The target is a prebacteriocin from Loigolactobacillus rennini, and the sequence used here may cover only one domain of the protein. The site is a helical surface on which nonpolar and aromatic side chains lie among polar and charged ones. The binder is a nanobody (VHH), numbered sequentially along its chain rather than by an antibody scheme.

Target sequence: MAVMAKQAKAEQLMAQLSAAYSDSVVKRLPILRDYLLKAASGLNRSGDAALVASKLYQKLALYQSVHKQAMPPAIALLQQQLKKQALKYDATAIIATLFPFWL

Starting nanobody: EVQLVESGGGLVQAGGSLRLSCAASGSIARSLLMRWYRQAPGKQRELVASILVNGTTDYVDSVKGRFTISRDNAENTLYLQMNSLKPEDTAVYYCWDLLLSLSGDTYWGQGTQVTVSS

The two are predicted to dock like this:
């Protein structure tokens, strides 16, 4: 049960990384390509999608802060996907906090 | 449609070596991730080795130091060098490609039989 769900999340994240890696703009950005390859390597070895997503999200945030430029659309999409993957362990608590309080 | 064709299997004595090959038919972009799997009779298919497009590899513990996965991105070919073979390595070996798995139709090829006699 938990092993099957972990494998499905890892397969989903790997597909998201592959889509970003294949983007024509991203192919010309060696630092971002390296981040994607390292994330894929860690995911392939551990299968821990939430941890890999959290670490890659942090690296992309740092990259964005240092380079002071708009992220390619493919990376902006990936950032949203990573946030969802990183939050899945606490999704119920986060949703309850955001919706009742915020609305 | 791209298909994967495995070859290089055979019958070998324990301690021997075999080199498996996997060719992709058709024109495909270089896949981010490729793997070898194996399936022994009565068992589930299991991961053996994986390799990223940049050459980074990983192996299941039972084959570390004995098997070497490699890929030739110019030839779209995946290899598995198997040394110090044991009877426990007897299985049908399959290659796997991430891009094919993402197309929605994951086809396992016929595989290539590896038989290791004691």
């Amino acid at each position: 049960m938990a092993v099957m769900a972990k494998q499905a999340k890892a397969e989903q994240l790997m597909a998201q990384l592959s889509a970003a890696y294949s983007d024509s703009v991203v192919k010309r950005l060696p630092i971002l390509r390296d981040y994607l390859l390292k994330a894929a390597s860690g995911l392939n070895r551990s299968g821990d999608a939430a941890l890999v997503a959290s670490k890659l999200y942090q690296k992309l945030a740092l990259y964005q802060s240092v380079h002071k430029q708009a992220m390619p659309p493919a990376i902006a999409l990936l950032q949203q996907q990573l946030k969802k993957q990183a939050l899945k362990y606490d999704a119920t608590a986060i949703i309850a906090t955001l919706f009742p309080f915020w609305l | 449609e791209v298909q994967l064709v495995e070859s290089g299997g055979g019958l070998v004595q324990a301690g021997g070596s075999l080199r498996l090959s996997c060719a992709a038919s058709g024109s495909i972009a270089r896949s981010l991730l490729m793997r070898w799997y194996r399936q022994a009779p009565g068992k589930q298919r299991e991961l053996v080795a994986s390799i990223l497009v940049n050459g980074t590899t990983d192996y299941v513990d039972s084959v570390k130091g004995r098997f070497t996965i490699s890929r030739d991105n110019a030839e779209n070919t995946l290899y598995l060098q198997m040394n110090s073979l044991k009877p426990e390595d007897t299985a049908v070996y399959y290659c796997w490609d991430l891009l094919l798995s993402l197309s929605g139709d994951t086809y396992w090829g016929q595989g290539t039989q590896v038989t290791v006699s004691s």

All complex structures were predicted, and every effect on binding was computed from them rather than measured. In the starting model, CDR1 lay against target M14, S18 and Y21, CDR2 against Y21, L37, S41 and R45, and CDR3 against M14 and A15. Nanobody R35 and S50 each formed a hydrogen bond with target N44. Each variant was built on the running best and compared with it.

## Variant 1: D58→A

Nanobody D58, in CDR2, lay against target R45 and formed a salt bridge with it. Replacing it with alanine sharply decreased predicted affinity, and the starting design remained the running best. The variant could not be placed on the target with confidence. Alanine has no charge to offer an arginine, so the salt bridge probably helped anchor the nanobody.

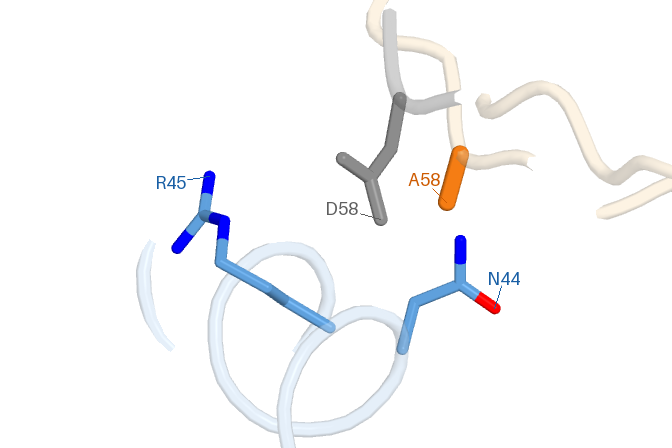
Close-up of D58→A near target N44 and R45, with the old side chain in gray, the new one in orange and target residues in blue. These views use one predicted model apiece and draw its polar contacts as dashes; some don't hold up in repeat predictions, and the text doesn't count them.

## Variant 2: V53→I

In CDR2, V53 rested against the ring of target Y21, and the mutation lengthened it by one carbon. Predicted binding was improved, making this variant the running best. I53 touched the same tyrosine. Isoleucine keeps the branched, nonpolar character of valine, and its extra reach probably covered the ring more fully without demanding much room.

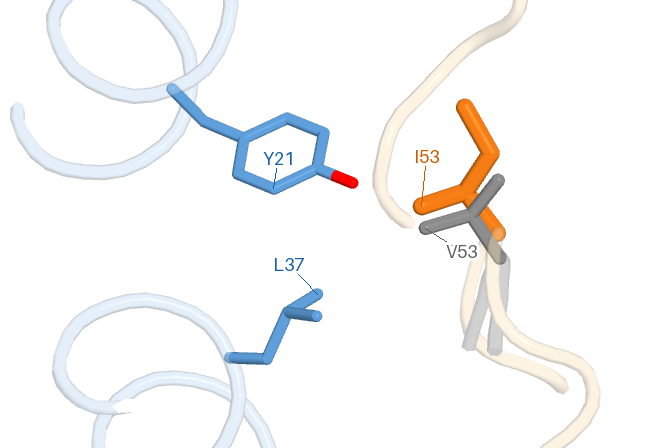
Close-up of V53→I with target Y21 and L37.

## Variant 3: L33→Q

L33 of CDR1, which contacted target M14 and N44, was exchanged for glutamine. This was predicted to be strongly deleterious and was not kept. No reliable pose emerged. Glutamine is roughly as large as leucine, but burying its amide beside a methionine would probably cost hydrogen bonds to water with little in return.

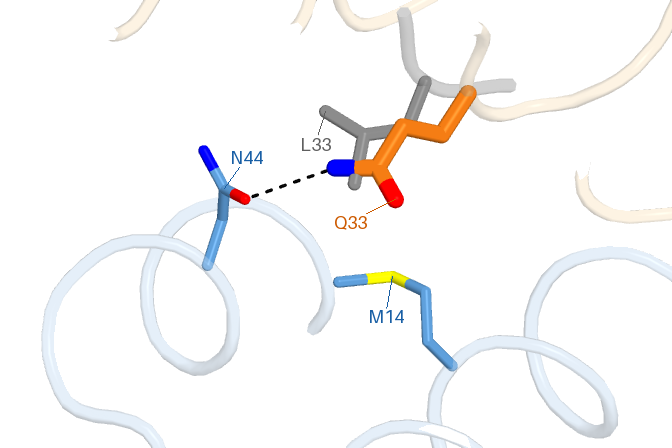
Close-up of L33→Q with target M14 and N44.

## Variant 4: D58→S

Here the aspartate paired with target R45 became serine, which is small and polar but uncharged. The variant ranked worse than the running best and was dropped. S58 only grazed target N44, and the contact with R45 was gone. Serine was less damaging than alanine, but both results suggest that this position needs the charge and reach of a carboxylate.

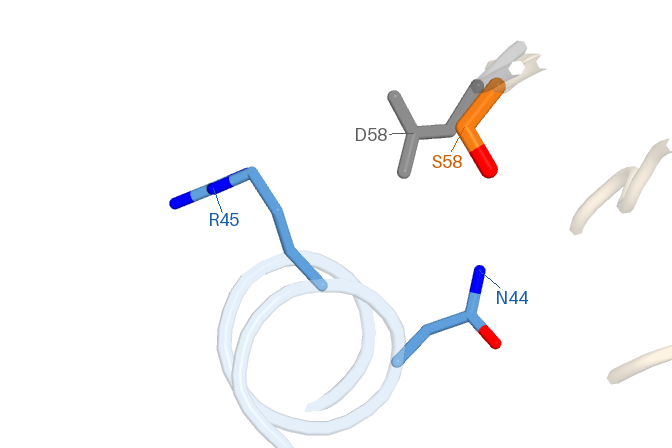
Close-up of D58→S with target N44 and R45.

## Variant 5: L32→F

In the running best, L32 of CDR1 sat among target L17, S18, Y21 and A40. With phenylalanine in its place, predicted affinity increased greatly, and the mutation was carried forward alongside I53.

F32 kept those partners and also reached target M14. Elsewhere, nanobody L52 gained contact with target A40 and nanobody L98 with A15 and S18, while L102 left A15. The broad ring probably filled this largely nonpolar patch better than leucine, letting the neighboring loops settle against the target.

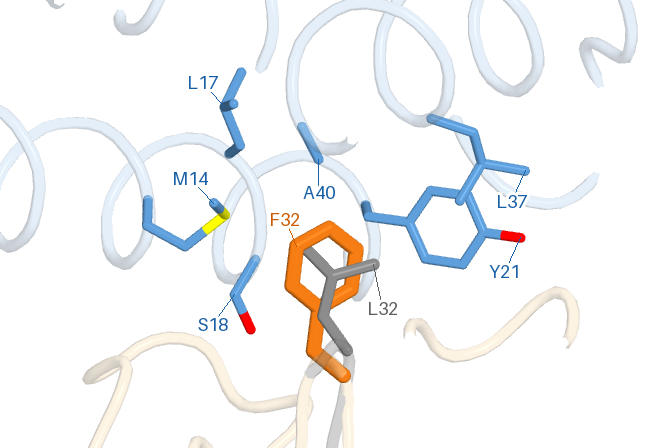
Close-up of L32→F with target M14, L17, S18, Y21, L37 and A40.

## Variant 6: I53→W

The isoleucine lying against target Y21 was replaced by the much larger tryptophan. The mutation was predicted to destabilize the complex severely, so I53 stayed. Yet W53 both touched Y21 and hydrogen bonded to it, and nanobody L102 gained a backbone hydrogen bond to target S22. These contacts do not explain the result. The indole may have been too bulky, and added hydrogen bonds need not mean a better overall fit.

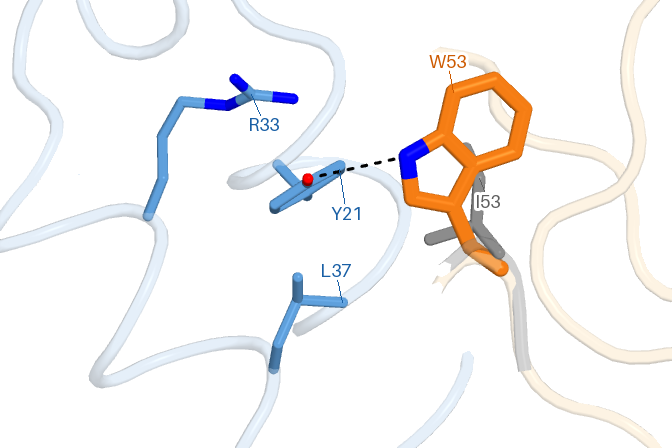
Close-up of I53→W with target Y21, R33 and L37.

## Variant 7: L52→F

L52, in CDR2, contacted target A40 and S41. Phenylalanine here was predicted to be neutral, and the running best kept its leucine.

F52 extended to target M14 and N44, but at the same time nanobody F32 lost M14 and L17 while gaining L37, and nanobody L33 lost N44. The new ring apparently took over surface its neighbors had already covered, so gains and losses roughly canceled.

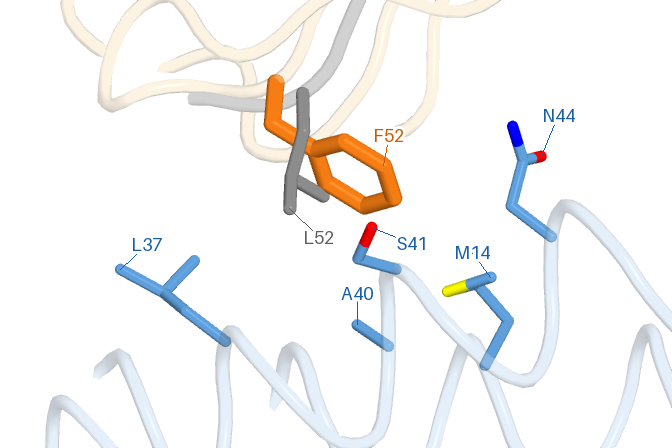
Close-up of L52→F with target M14, L37, A40, S41 and N44.

## Variant 8: L33→F/L100→F

Two leucines became phenylalanine: L33 in CDR1, which touched target M14 and N44, and L100 in CDR3, which lay against target Y21 and S22. The pair ranked far worse and was discarded.

F33 retained the old partners, whereas F100 had no consistent contact with the target. Nanobody L98 lost its contact with target S18 and L99 its backbone hydrogen bond to that serine, although F32 gained L37. This suggests a disturbed CDR3, but the effect cannot be assigned to either mutation alone.

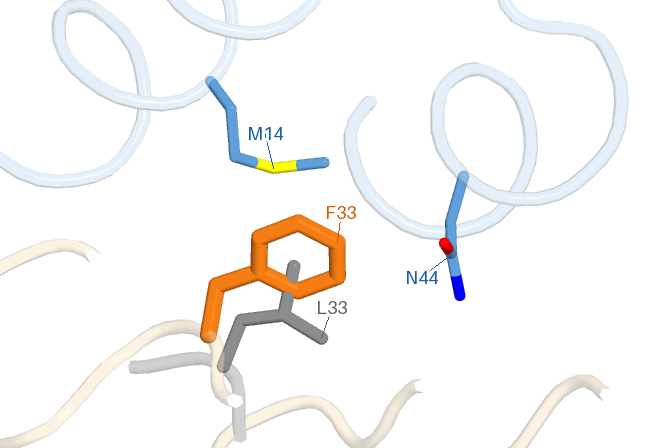
Close-up of the L33→F mutation with target M14 and N44.

## Variant 9: F32→Q

Glutamine was introduced at F32, whose ring spanned target M14, L17, S18, Y21 and A40. Predicted binding was drastically reduced, and the phenylalanine was retained. The prediction did not settle on a trustworthy binding mode. A flexible polar side chain is probably a poor substitute for a flat hydrophobic ring in this patch.

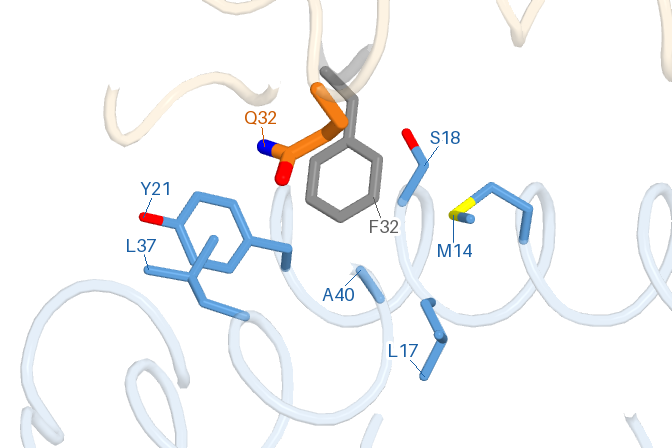
Close-up of F32→Q, laid onto the earlier design's pose, with target M14, L17, S18, Y21, L37 and A40.

## Variant 10: L100→H

L100, the CDR3 residue against target Y21 and S22, was mutated to histidine. Predicted affinity decreased, leaving the running best as it was.

H100 made no lasting target contact. Nanobody L98 lost target A15 and S18, L99 lost its backbone hydrogen bond to S18, and L102 moved back onto A15. Neither ring tried at position 100 stayed on the target, which suggests that leucine's shape helps seat this loop.

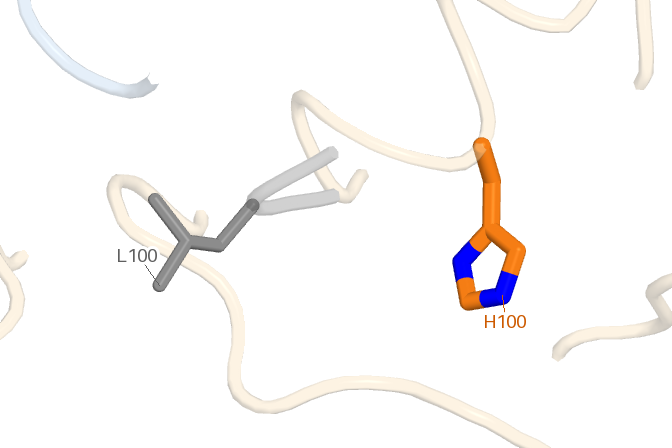
Close-up of L100→H, with the old binder laid onto the new pose and no target residue near enough to draw.

## Variant 11: G104→F

G104 in CDR3 only brushed target A15. Giving it a phenylalanine side chain was predicted to be deleterious, and the glycine was kept.

F104 found no stable partner on the target, and the contacts of nanobody L98 with target A15 and S18 disappeared, along with the L99 backbone hydrogen bond. Glycine allows backbone angles that other residues resist, so the loop may have needed either that freedom or the empty space.

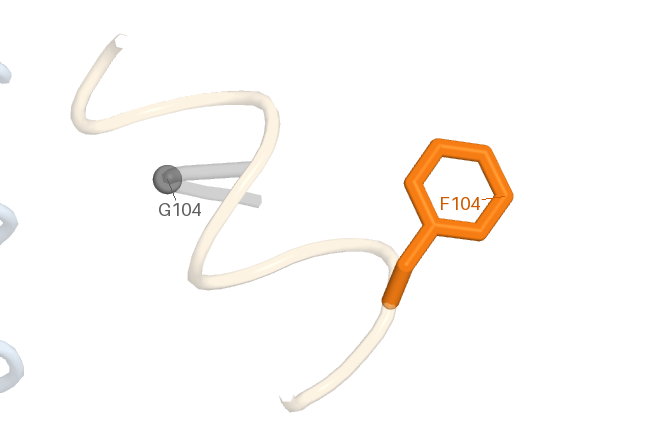
Close-up of G104→F, with the old binder laid onto the new pose and no target residue near enough to draw.

## Variant 12: L99→P/S101→G

Both mutations fell in CDR3, where L99 made a backbone hydrogen bond to target S18, and S101 lightly touched target S18, A19 and S22. Together they were predicted to stabilize the complex, and the variant became the running best.

P99 preserved the bond to S18. G101 added a backbone hydrogen bond to S18 and another to the backbone of A19. Nanobody L102 came to rest on A19, while L98 lost S18. Proline may have stiffened the loop while glycine let it approach the helix more closely, although neither mutation was tested separately.

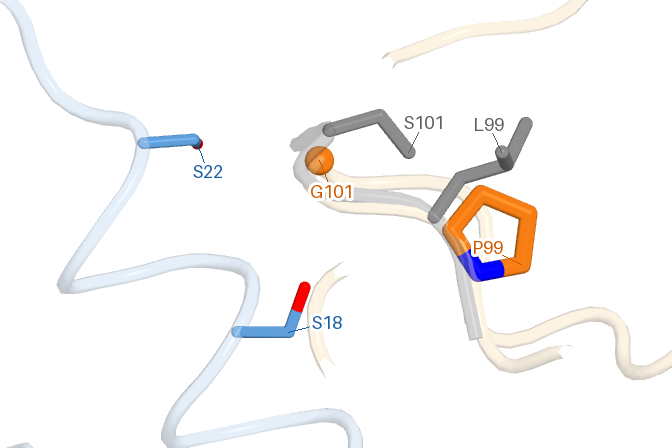
Close-up of L99→P/S101→G with target S18 and S22.

## Variant 13: L52→W

In the updated running best, L52 touched target L37, A40 and S41. Tryptophan at this position caused a large decrease in predicted affinity and was not adopted.

W52 reached target M14 and N44 but left L37. Nanobody F32 shifted from M14 toward L37, L33 lost N44, and L98 lost A15. The rearrangement resembled that with F52, so crowding by the larger indole probably turned an even trade into a loss.

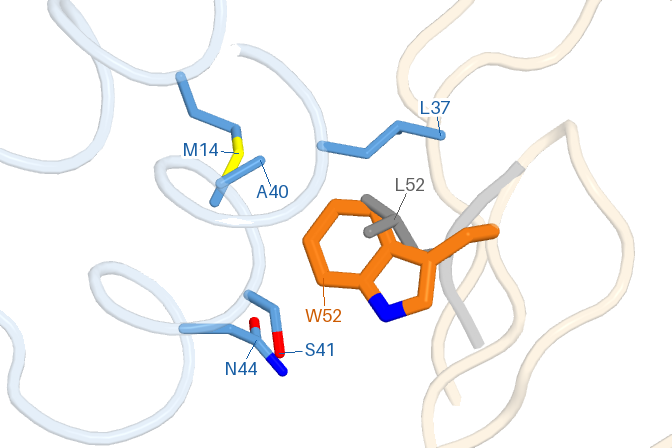
Close-up of L52→W with target M14, L37, A40, S41 and N44.

## Variant 14: L52→Y/N54→I

In CDR2, tyrosine replaced L52, which contacted target L37, A40 and S41, and isoleucine replaced N54, which contacted L37. Predicted binding was reduced, so neither was carried forward.

Y52 left L37, kept A40 and S41, and hydrogen bonded to target N44, while I54 stayed on L37. Nanobody L98 regained S18, but L33 lost N44, as it had with every aromatic residue at position 52. Competition around N44 may have contributed, though the role of I54 cannot be separated out.

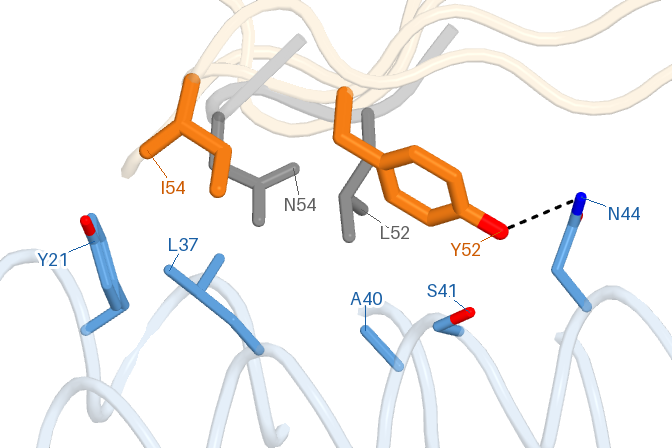
Close-up of L52→Y/N54→I with target Y21, L37, A40, S41 and N44.

## Variant 15: F32→L

This mutation restored the starting leucine in place of the ring covering target M14, L17, S18, Y21 and A40. The variant ranked worse, and F32 remained.

L32 reached only M14 and S18. Nanobody L33 also lost target M14, L98 lost A15, and L100 lost S22. Even with the altered CDR3, the ring appeared to support contacts beyond its own.

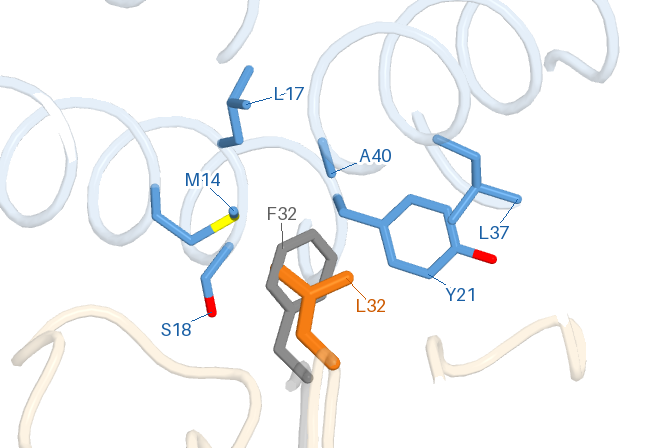
Close-up of F32→L with target M14, L17, S18, Y21, L37 and A40.

## Variant 16: F32→I/L102→Q

Isoleucine replaced F32 in the patch formed by target M14, L17, S18, Y21 and A40, and glutamine replaced L102, which lay on target A19. The combination was predicted to be highly deleterious and was set aside.

I32 kept only S18, and Q102 scarcely reached A19. The backbone hydrogen bonds of nanobody P99 with S18 and G101 with A19 were lost, as was the L98 contact with A15. Poorer filling at position 32 would fit the earlier variants, but the polar residue at 102 may share the responsibility.

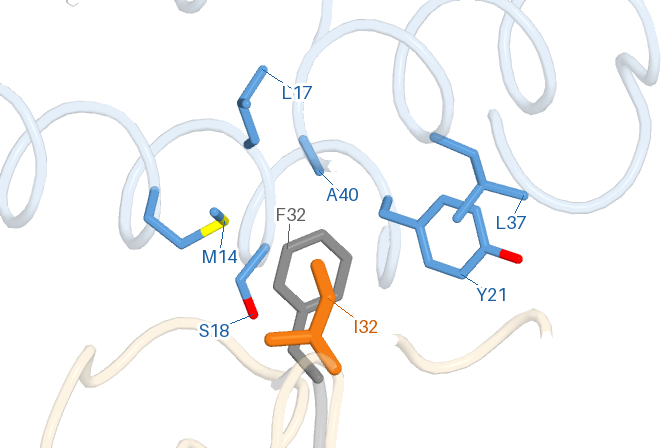
Close-up of the F32→I mutation with target M14, L17, S18, Y21, L37 and A40.

## The resulting design

The overall best was variant 12, carrying L32→F/V53→I/L99→P/S101→G. It ranked far better than the starting nanobody, and its interface was predicted with confidence.

Final nanobody: EVQLVESGGGLVQAGGSLRLSCAASGSIARSFLMRWYRQAPGKQRELVASILINGTTDYVDSVKGRFTISRDNAENTLYLQMNSLKPEDTAVYYCWDLPLGLSGDTYWGQGTQVTVSS

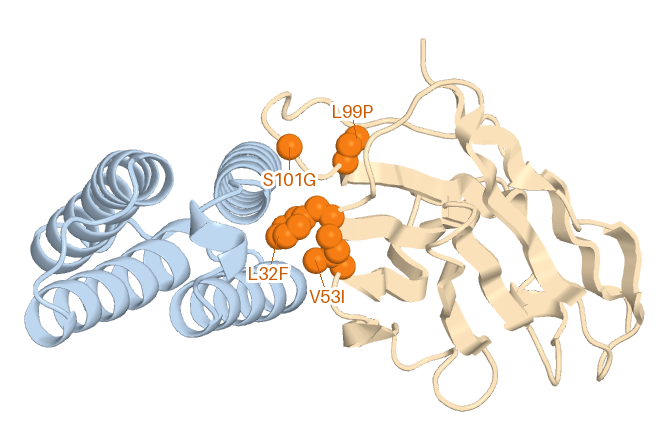
The whole final complex, with the target in pale blue, the nanobody in pale orange and side chains that differ from the start as orange spheres.

## What this target wants from a binder

The predictions favor phenylalanine at nanobody position 32, covering target M14, L17, S18, Y21 and A40, and aspartate at 58, paired with target R45. Around these they favor medium-sized aliphatic side chains: L33 against target M14 and N44, L52 against L37, A40 and S41, I53 against Y21, and L100 against Y21 and S22. Nanobody R35 and S50 hydrogen bonded to target N44 in both the starting and final models, but were never varied. In CDR3, the predictions favor P99 and G101 as a pair, with backbone hydrogen bonds to target S18 and A19, and a glycine retained at 104.

They argue against glutamine at 32 or 33, a smaller side chain at 32, loss of the charge at 58, tryptophan at 52 or 53, and histidine at 100. A larger side chain was predicted to help where it appeared to fill unused space, and to be neutral or deleterious where it displaced its neighbors or unsettled CDR3.